The target is beta-ureidopropionase from Enterobacteriaceae.

Target sequence: MSHYLQINGQRLIDSLYALGEHGALPGGGVCRLAATAEDKAGRDFVVARMKALGLSVSIDAIGNVTGVYHGEETLPMVMMGSHIDTVATGGLYDGNYGVMAGLEVIATLQDAGIRTRRPLAVTFFTNEEGVRFQPDMMGSVVFAGEYPLAQALAAKDLDGITLDEALRNIGYKGERQPGDMAVDSYVELHIEQGPILDKRAD

Starting antibody Fv, numbered sequentially along each chain: VH: QVQLQQSGAEVKKPGSSVKVSCKASGGSSSYSYFSWVRQAPGQGLEWMGGIFPILGTTNYAQKFQGRVTITADESTSTAYMELSSLRSEDTAVYYCAQVNLINGHKMYWGKGTLVTVSS VL: SYVLTQPPSASGTPGQRVAISCSGSNSNIGRRKVHWYQQLPGAAPKLLIYSNDKRASGVPDRFSGSNSGTSASLAISRLQSEDEADYYCAAVDVRDNVLVFGGGTKVTVL

Co-folded model of the target and the binder:
Amino acid sequence: MSHYLQINGQRLIDSLYALGEHGALPGGGVCRLAATAEDKAGRDFVVARMKALGLSVSIDAIGNVTGVYHGEETLPMVMMGSHIDTVATGGLYDGNYGVMAGLEVIATLQDAGIRTRRPLAVTFFTNEEGVRFQPDMMGSVVFAGEYPLAQALAAKDLDGITLDEALRNIGYKGERQPGDMAVDSYVELHIEQGPILDKRAD
Amino acid sequence: QVQLQQSGAEVKKPGSSVKVSCKASGGSSSYSYFSWVRQAPGQGLEWMGGIFPILGTTNYAQKFQGRVTITADESTSTAYMELSSLRSEDTAVYYCAQVNLINGHKMYWGKGTLVTVSS
Amino acid sequence: SYVLTQPPSASGTPGQRVAISCSGSNSNIGRRKVHWYQQLPGAAPKLLIYSNDKRASGVPDRFSGSNSGTSASLAISRLQSEDEADYYCAAVDVRDNVLVFGGGTKVTVL
Repeated sequence: MSHYLQINGQRLIDSLYALGEHGALPGGGVCRLAATAEDKAGRDFVVARMKALGLSVSIDAIGNVTGVYHGEETLPMVMMGSHIDTVATGGLYDGNYGVMAGLEVIATLQDAGIRTRRPLAVTFFTNEEGVRFQPDMMGSVVFAGEYPLAQALAAKDLDGITLDEALRNIGYKGERQPGDMAVDSYVELHIEQGPILDKRAD
Repeated sequence: QVQLQQSGAEVKKPGSSVKVSCKASGGSSSYSYFSWVRQAPGQGLEWMGGIFPILGTTNYAQKFQGRVTITADESTSTAYMELSSLRSEDTAVYYCAQVNLINGHKMYWGKGTLVTVSS
Repeated sequence: SYVLTQPPSASGTPGQRVAISCSGSNSNIGRRKVHWYQQLPGAAPKLLIYSNDKRASGVPDRFSGSNSGTSASLAISRLQSEDEADYYCAAVDVRDNVLVFGGGTKVTVL
């Protein structure tokens, strides 16, 4: 066997297209705002993928979702993450890439029969684009303990709906305290976005 | 219930421009996507482009890139579509449509604006 | 020609079932949800089916949508005279993120 692993690029690309089908609007445009029905559909897709990989899935009180691939030891985890709420001008590979690439890393390790010493986790954070609710990066700053949970849940969109109401409406108001996890390091996977990659996707 | 009122019919000469308005009333949301769809006489629907007013971002069908400009005025809940360098084949009914981004299946249509291009 | 292909017409008598096909490619129907629009004579279009198979508000349950691969279908069961209209399919194409329509199908109730 080689001394290095290679991800299954086609599997990753296929998963990005599958996630991206959620949010295509009937009038044109693509949008998946935080805690909307389109966001729920995207969340359900990612959670189903986490469960199919055998990950331990949890949802915290601000709707951040984490899937854990348990390691050989009970150690602080390596967390890979991003977000899946999107705005129509983003490419196929924005925050979606970080989440789906994290899942592909875990799938590749499983295909090779490799168990890591530390647990690995894939997380997607609520309302990272900051379009529907303020502030931006809301899920991650609450997770980090840098913004009060109660204040975040009370944030209202321009129509007066609170984040708390919106999360309950889509079934993603969890019971775990945000940030109640032992995290050793956080990694966000990126890819160059632009016309070159879009032209190669077909 | 959202209602979309479009500006009136126009007769234009080839080479000129037209700007059609679409005002939303009756509970329009800041989280809206406005799009423009045209229909030539006896033909099907053709998507031209759209705008997310809260962000100011637009997307256009490649066929109209360079000739169409879509804008919005959030203070009046009005979207605009301007088509330049008009030709006779631009004769069509121009519809605006609005989708609520919070509930992406609530979609409303204007009654259409006939634009006739003739010499 | 249109990016999505529909038959130009379909017909049936009251009570019958009529189905309308919509053929696309891997860059649109194969990767994005299909929407259907009804346009009554002299009227603006209205959303009929969204996200492949969900009925818009107020749409009777005799309208249904389905899709497989790069194709979609709209079915009208228990056909009624008021169903005489033009029907359009549409989907976003992932290569440029623009909405593409089918050419439309005129449904005639005989």

All structures and outcomes here come from computed predictions of the interface, not from measurements.

## Heavy-chain 104

Is heavy-chain glycine 104 to leucine predicted to harm binding?

No, it is predicted to help, and the change is carried forward. In CDR-H3, Gly104 only grazes the target's Pro26 and Glu38. Leucine rests against both and against target Leu25, while light-chain His35 gains a hydrogen bond to the Leu25 backbone. The added nonpolar bulk probably fills space beside this target loop.

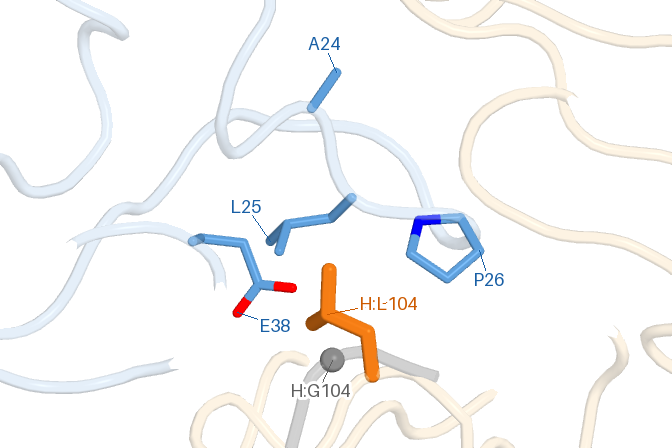
Heavy-chain glycine 104 to leucine near target Leu25, Pro26 and Glu38, with the old residue gray, the new one orange and the target's residues blue. Dashes in these pictures mark polar contacts in a single prediction; the text goes by what most predictions agree on, which may be fewer bonds.

## Heavy-chain 52

A colleague expects heavy-chain phenylalanine 52 to leucine to bind more poorly than the best design so far. Do the predictions agree?

They do, so Phe52 stays. Its CDR-H2 ring lies against target Leu25, Cys31, Val87 and Ala88, whereas leucine only brushes Val87. The smaller side chain seems to leave this nonpolar patch uncovered, with nothing gained in return.

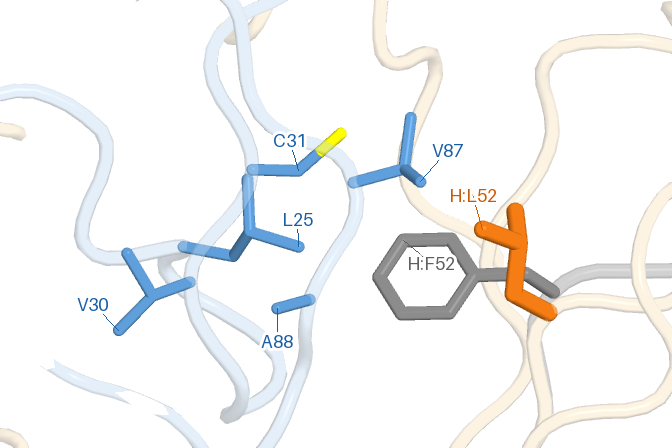
Heavy-chain phenylalanine 52 to leucine, with target Leu25, Cys31, Val87 and Ala88.

## Heavy-chain 99 and light-chain 99

Predicted gain, loss or no change from heavy-chain valine 99 to tyrosine with light-chain leucine 99 to asparagine?

A large loss, and both are discarded. Heavy-chain Val99 in CDR-H3 contacts target Leu25 and Pro26, and light-chain Leu99 in CDR-L3 covers target Gly27 and Gly28. The variant cannot be placed reliably on the target. Tyrosine may crowd the loop, or polar asparagine may cover it poorly, but their effects cannot be separated.

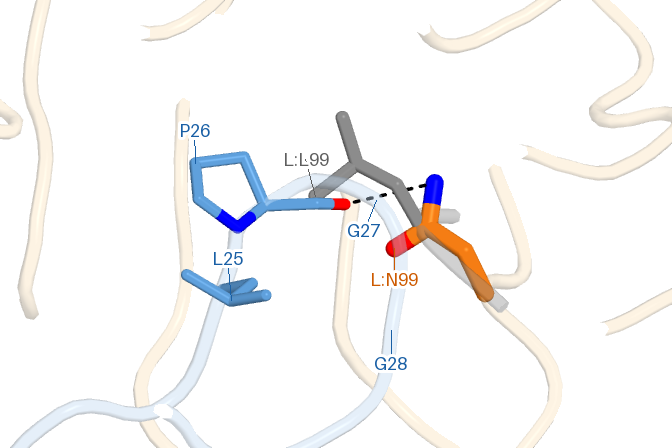
Light-chain leucine 99 to asparagine, with target Leu25 through Gly28.

## Light-chain 31

Is light-chain arginine 31 to isoleucine deleterious in the model?

Yes, predicted binding weakens, so arginine remains. From CDR-L1, Arg31 forms a salt bridge with Asp14 and leans on Tyr17, both in a target helix. Isoleucine keeps only the Tyr17 contact, and light-chain His35 loses its hydrogen bond to the target's Ala24 backbone. A long, positive side chain probably suits the acidic surroundings better.

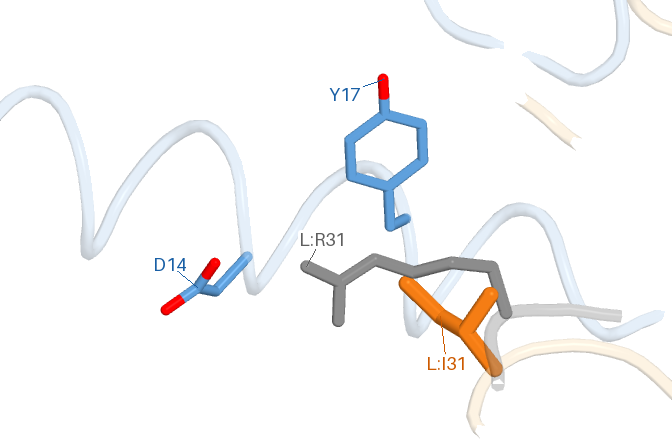
Light-chain arginine 31 to isoleucine, with target Asp14 and Tyr17.

## Heavy-chain 33 and light-chain 32

My colleague thinks heavy-chain tyrosine 33 to arginine with light-chain arginine 32 to histidine will weaken binding. Is that the prediction?

It is, and neither is kept. In CDR-H1, Tyr33 lies across target Leu25, Gly27 and Gly28; arginine trades this for a hydrogen bond to the Gly28 backbone. In CDR-L1, histidine contacts target Ala24, which Arg32 only skimmed. Losing a flat ring against the exposed glycine backbone is a plausible cost, though either change could be responsible.

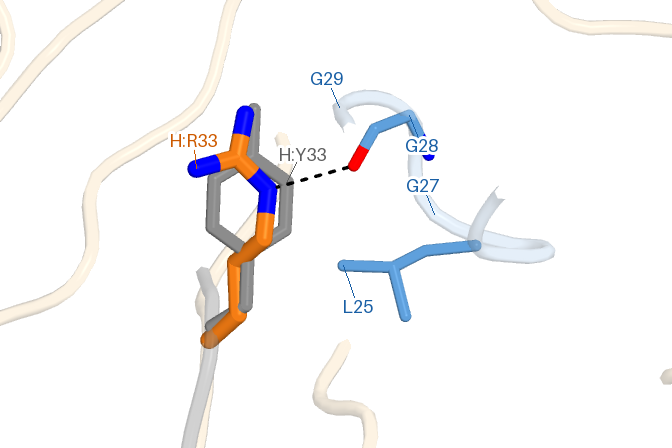
Heavy-chain tyrosine 33 to arginine, with target Leu25, Gly27, Gly28 and Gly29.

## Heavy-chain 31 and light-chain 35

What is the predicted effect of heavy-chain tyrosine 31 to arginine with light-chain histidine 35 to alanine: gain, loss or no change?

A large loss, so both are dropped. Tyr31 in CDR-H1 nestles among target Leu33, Arg132, Asp157 and Leu158, hydrogen bonding to the backbone of Arg132 and Leu158. His35 in CDR-L1 bonds to the backbone of target Ala24 and Leu25. No dependable pose emerges for the variant. Arginine might be repelled by Arg132, and alanine's side chain cannot hydrogen bond; either could explain the result.

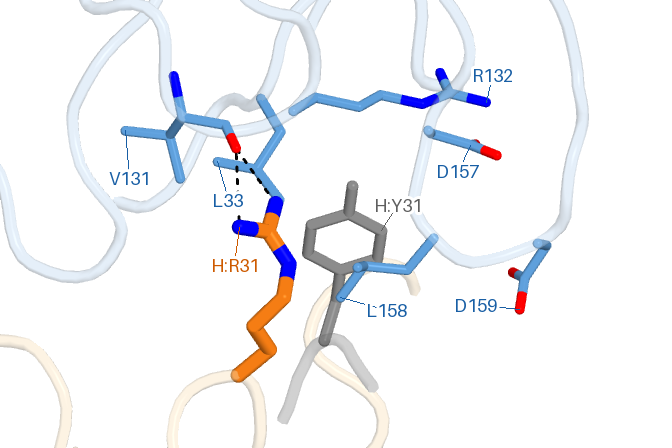
Heavy-chain tyrosine 31 to arginine, with target Leu33, Arg132, Asp157 and Leu158.

## Heavy-chain 52 and 57

Is heavy-chain phenylalanine 52 to isoleucine with heavy-chain threonine 57 to isoleucine expected to hurt binding?

No, the pair is predicted to be about neutral and is not adopted. Ile52 gives up the ring's nonpolar contacts, only grazing target Leu25 and Thr89. Also in CDR-H2, Ile57 settles against Thr89, where threonine merely brushed target Ala88. That gain may offset the loss, so the ring at 52 appears replaceable in some settings.

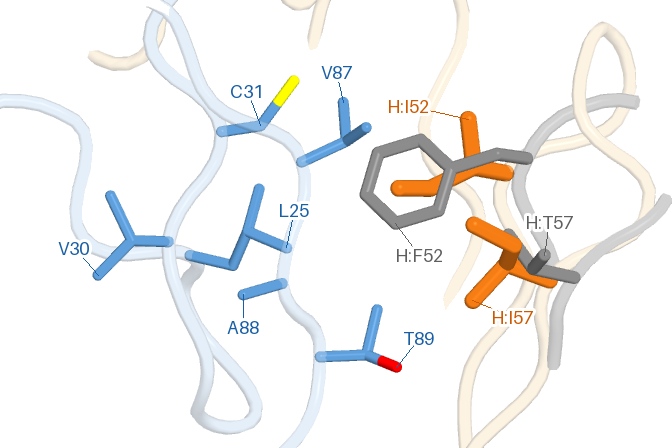
Heavy-chain phenylalanine 52 to isoleucine and threonine 57 to isoleucine, with target Leu25, Cys31, Val87, Ala88 and Thr89.

## Heavy-chain 33 and 102

Would the model back a colleague who expects poorer binding from heavy-chain tyrosine 33 to glycine with heavy-chain isoleucine 102 to leucine?

Yes, predicted binding falls, and the pair is set aside. Glycine makes no lasting contact where tyrosine covered target Leu25, Gly27 and Gly28. In CDR-H3, Leu102 keeps isoleucine's contact with target Arg132 and exchanges Thr36 for Leu33. The missing ring looks the likelier cause, but neither change is tested alone.

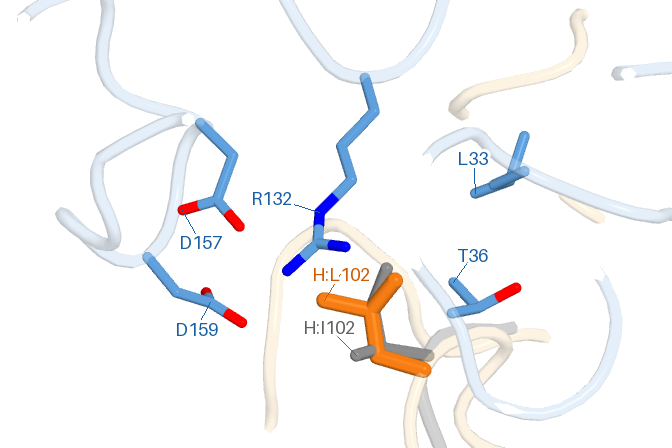
Heavy-chain isoleucine 102 to leucine, with target Leu33, Thr36 and Arg132.

## Light-chain 32

Gain, loss or no change in computed binding from light-chain arginine 32 to lysine?

Essentially no change, and Arg32 stays. Arginine sits loosely near target Tyr17, Gly20 and Glu21, among others. Lysine preserves the charge and hydrogen bonds to the Gly20 backbone, a bond that apparently adds little.

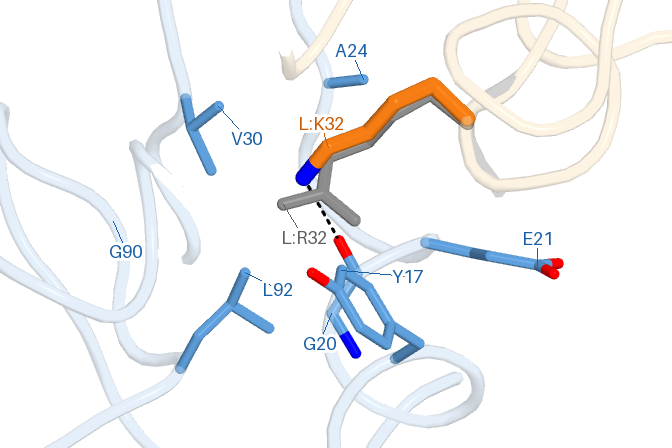
Light-chain arginine 32 to lysine, with target Tyr17, Gly20, Glu21 and Ala24.

## Light-chain 50 and 99

Is light-chain tyrosine 50 to threonine with light-chain leucine 99 to threonine detrimental to predicted binding?

Yes, severely, and both are rejected. Framework Tyr50 lightly touches target Pro26, while threonine makes no steady contact. Thr99 only skims the target glycines that leucine covered. Light-chain His35 and Tyr37 also lose hydrogen bonds to the backbone of target Leu25 and Pro26, respectively. Together, the smaller side chains probably loosen the hold on this loop.

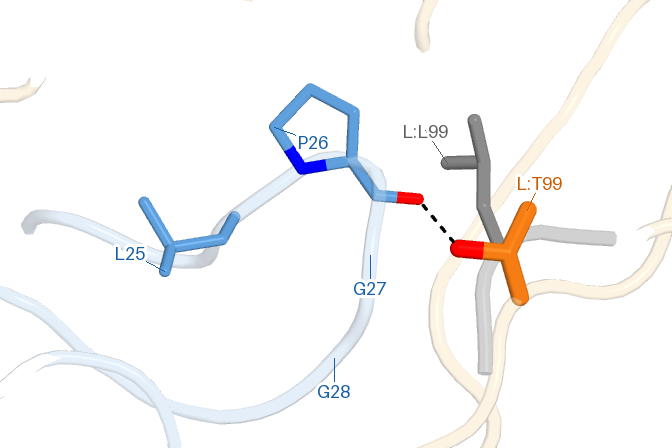
Light-chain leucine 99 to threonine, with target Leu25 through Gly28.

## Heavy-chain 29 and 33

My colleague suspects that heavy-chain serine 29 to arginine with heavy-chain tyrosine 33 to phenylalanine binds less well. Does the computation agree?

No, stronger binding is predicted, and both changes join the best design so far. Phe33 keeps tyrosine's contacts with target Leu25, Gly27 and Gly28, suggesting that the hydroxyl is dispensable. Position 29 in CDR-H1 has no stable contact before or after. Elsewhere, heavy-chain Ser30 gains a hydrogen bond to target Asp159, and light-chain Asn97 engages target Gly29 and Val30. The benefit may be indirect and cannot be assigned to either change.

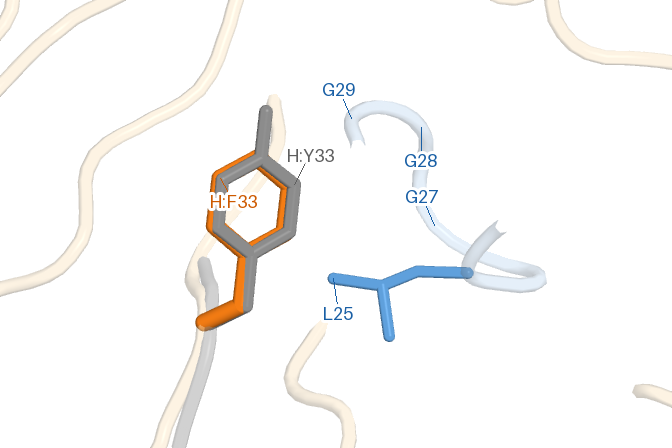
Heavy-chain tyrosine 33 to phenylalanine, with target Leu25, Gly27, Gly28 and Gly29.

## Light-chain 33

Does light-chain lysine 33 to threonine give a predicted gain, a loss or no change?

No appreciable change, so lysine is retained. In CDR-L1, threonine still rests against target Glu21 but loses lysine's salt bridge to it. The charge pair seems to contribute little, perhaps because water competes for both partners.

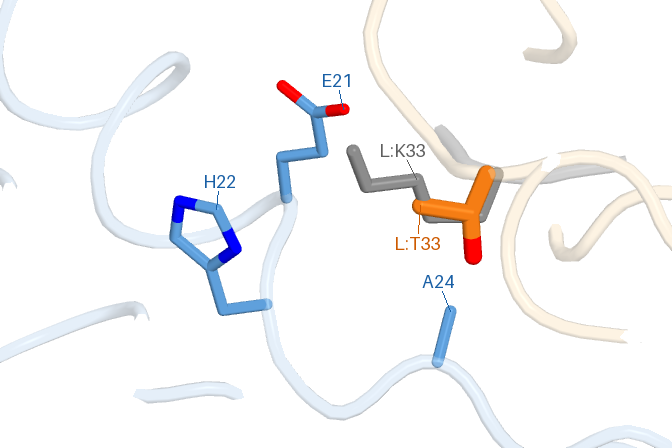
Light-chain lysine 33 to threonine, with target Glu21, His22 and Ala24.

## Light-chain 31 again

Is light-chain arginine 31 to tyrosine expected to impair binding?

Yes, the prediction worsens, and Arg31 stays. In the best design so far, arginine contacts target Tyr17 without the earlier salt bridge. Tyrosine keeps that contact and adds a hydrogen bond to target Asp14, so the local contacts do not explain the loss. Like isoleucine, however, it removes positive charge near an acidic helix.

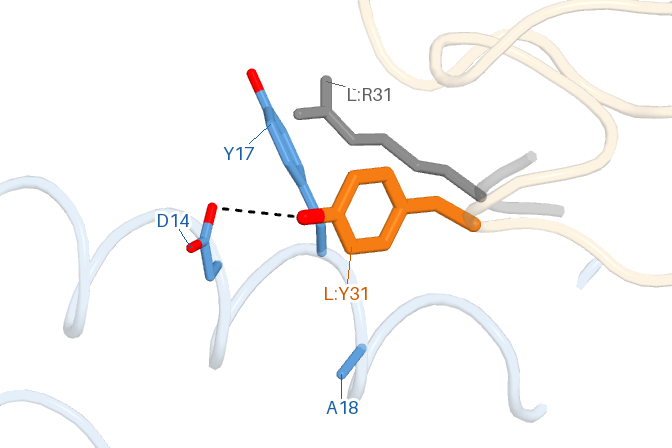
Light-chain arginine 31 to tyrosine, with target Asp14, Tyr17 and Ala18.

## Light-chain 29

A colleague believes light-chain isoleucine 29 to serine will bind more poorly than the best design so far. What does the model say?

It predicts stronger binding, and the change is kept. Neither residue at this CDR-L1 position holds a contact with the target. Heavy-chain Phe33 trades target Gly27 for Ala88, Ser35 closes against Gly27, and Phe52 moves from target Leu25 and Cys31 to Val131. Serine may let the antibody settle differently, but the contacts offer no direct explanation.

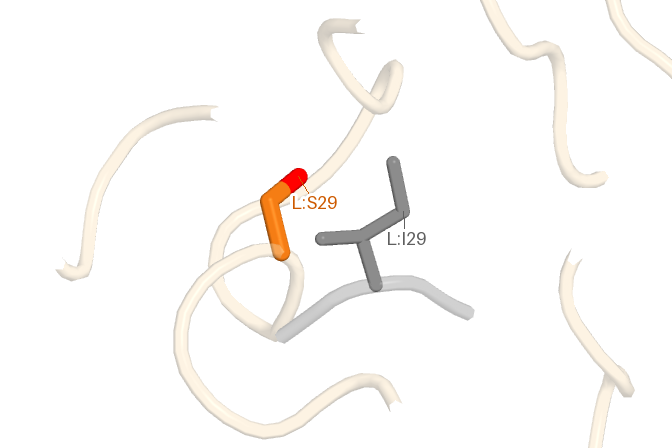
Light-chain isoleucine 29 to serine, with the old binder laid onto the new pose and no target residue close enough to draw.

## What the predictions favor

The best design overall combines heavy-chain Arg29, Phe33 and Leu104 with light-chain Ser29. It is predicted to bind far better than the start, with a confidently modelled interface.

Final sequences: VH: QVQLQQSGAEVKKPGSSVKVSCKASGGSRSYSFFSWVRQAPGQGLEWMGGIFPILGTTNYAQKFQGRVTITADESTSTAYMELSSLRSEDTAVYYCAQVNLINLHKMYWGKGTLVTVSS VL: SYVLTQPPSASGTPGQRVAISCSGSNSNSGRRKVHWYQQLPGAAPKLLIYSNDKRASGVPDRFSGSNSGTSASLAISRLQSEDEADYYCAAVDVRDNVLVFGGGTKVTVL

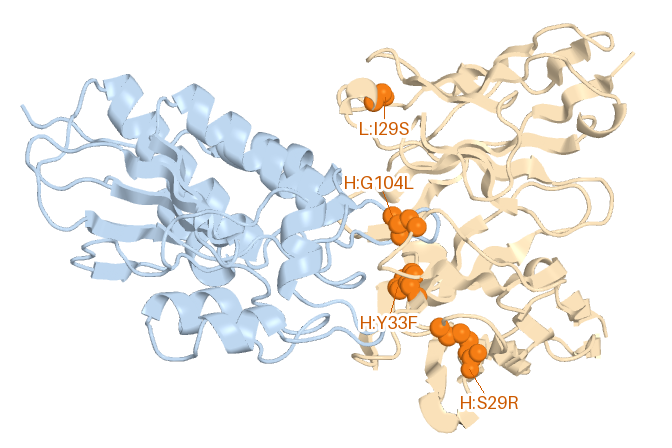
The final complex, with the target pale blue, the binder pale orange and side chains that differ from the start as orange spheres.

The predictions favor enclosing the target's loop from Ala24 to Gly29 with both chains. Nonpolar side chains cover it: leucines at heavy-chain 101 and 104 and light-chain 99, and a ring at heavy-chain 33. Light-chain His35 and Tyr37 and heavy-chain Ser35 and Trp47 hydrogen bond to its backbone. Beside the loop, heavy-chain Tyr31 supplies both a ring and hydrogen bonds at target Arg132 and Leu158. Of these positions, only 104 is tested alone.

At the edges, the predictions favor arginine at light-chain 31 near target Asp14, and phenylalanine over leucine at heavy-chain 52, although isoleucine is tolerated alongside Ile57. Light-chain 32 accepts lysine, light-chain 33 needs no charge, and light-chain 29 prefers serine to isoleucine despite lying outside the contact surface.

The paired changes suggest avoiding small polar residues at light-chain 99, loss of the ring at heavy-chain 31 or 33, removal of light-chain His35 or Tyr50, and tyrosine at heavy-chain 99. An extra hydrogen bond or salt bridge does not by itself assure better predicted binding.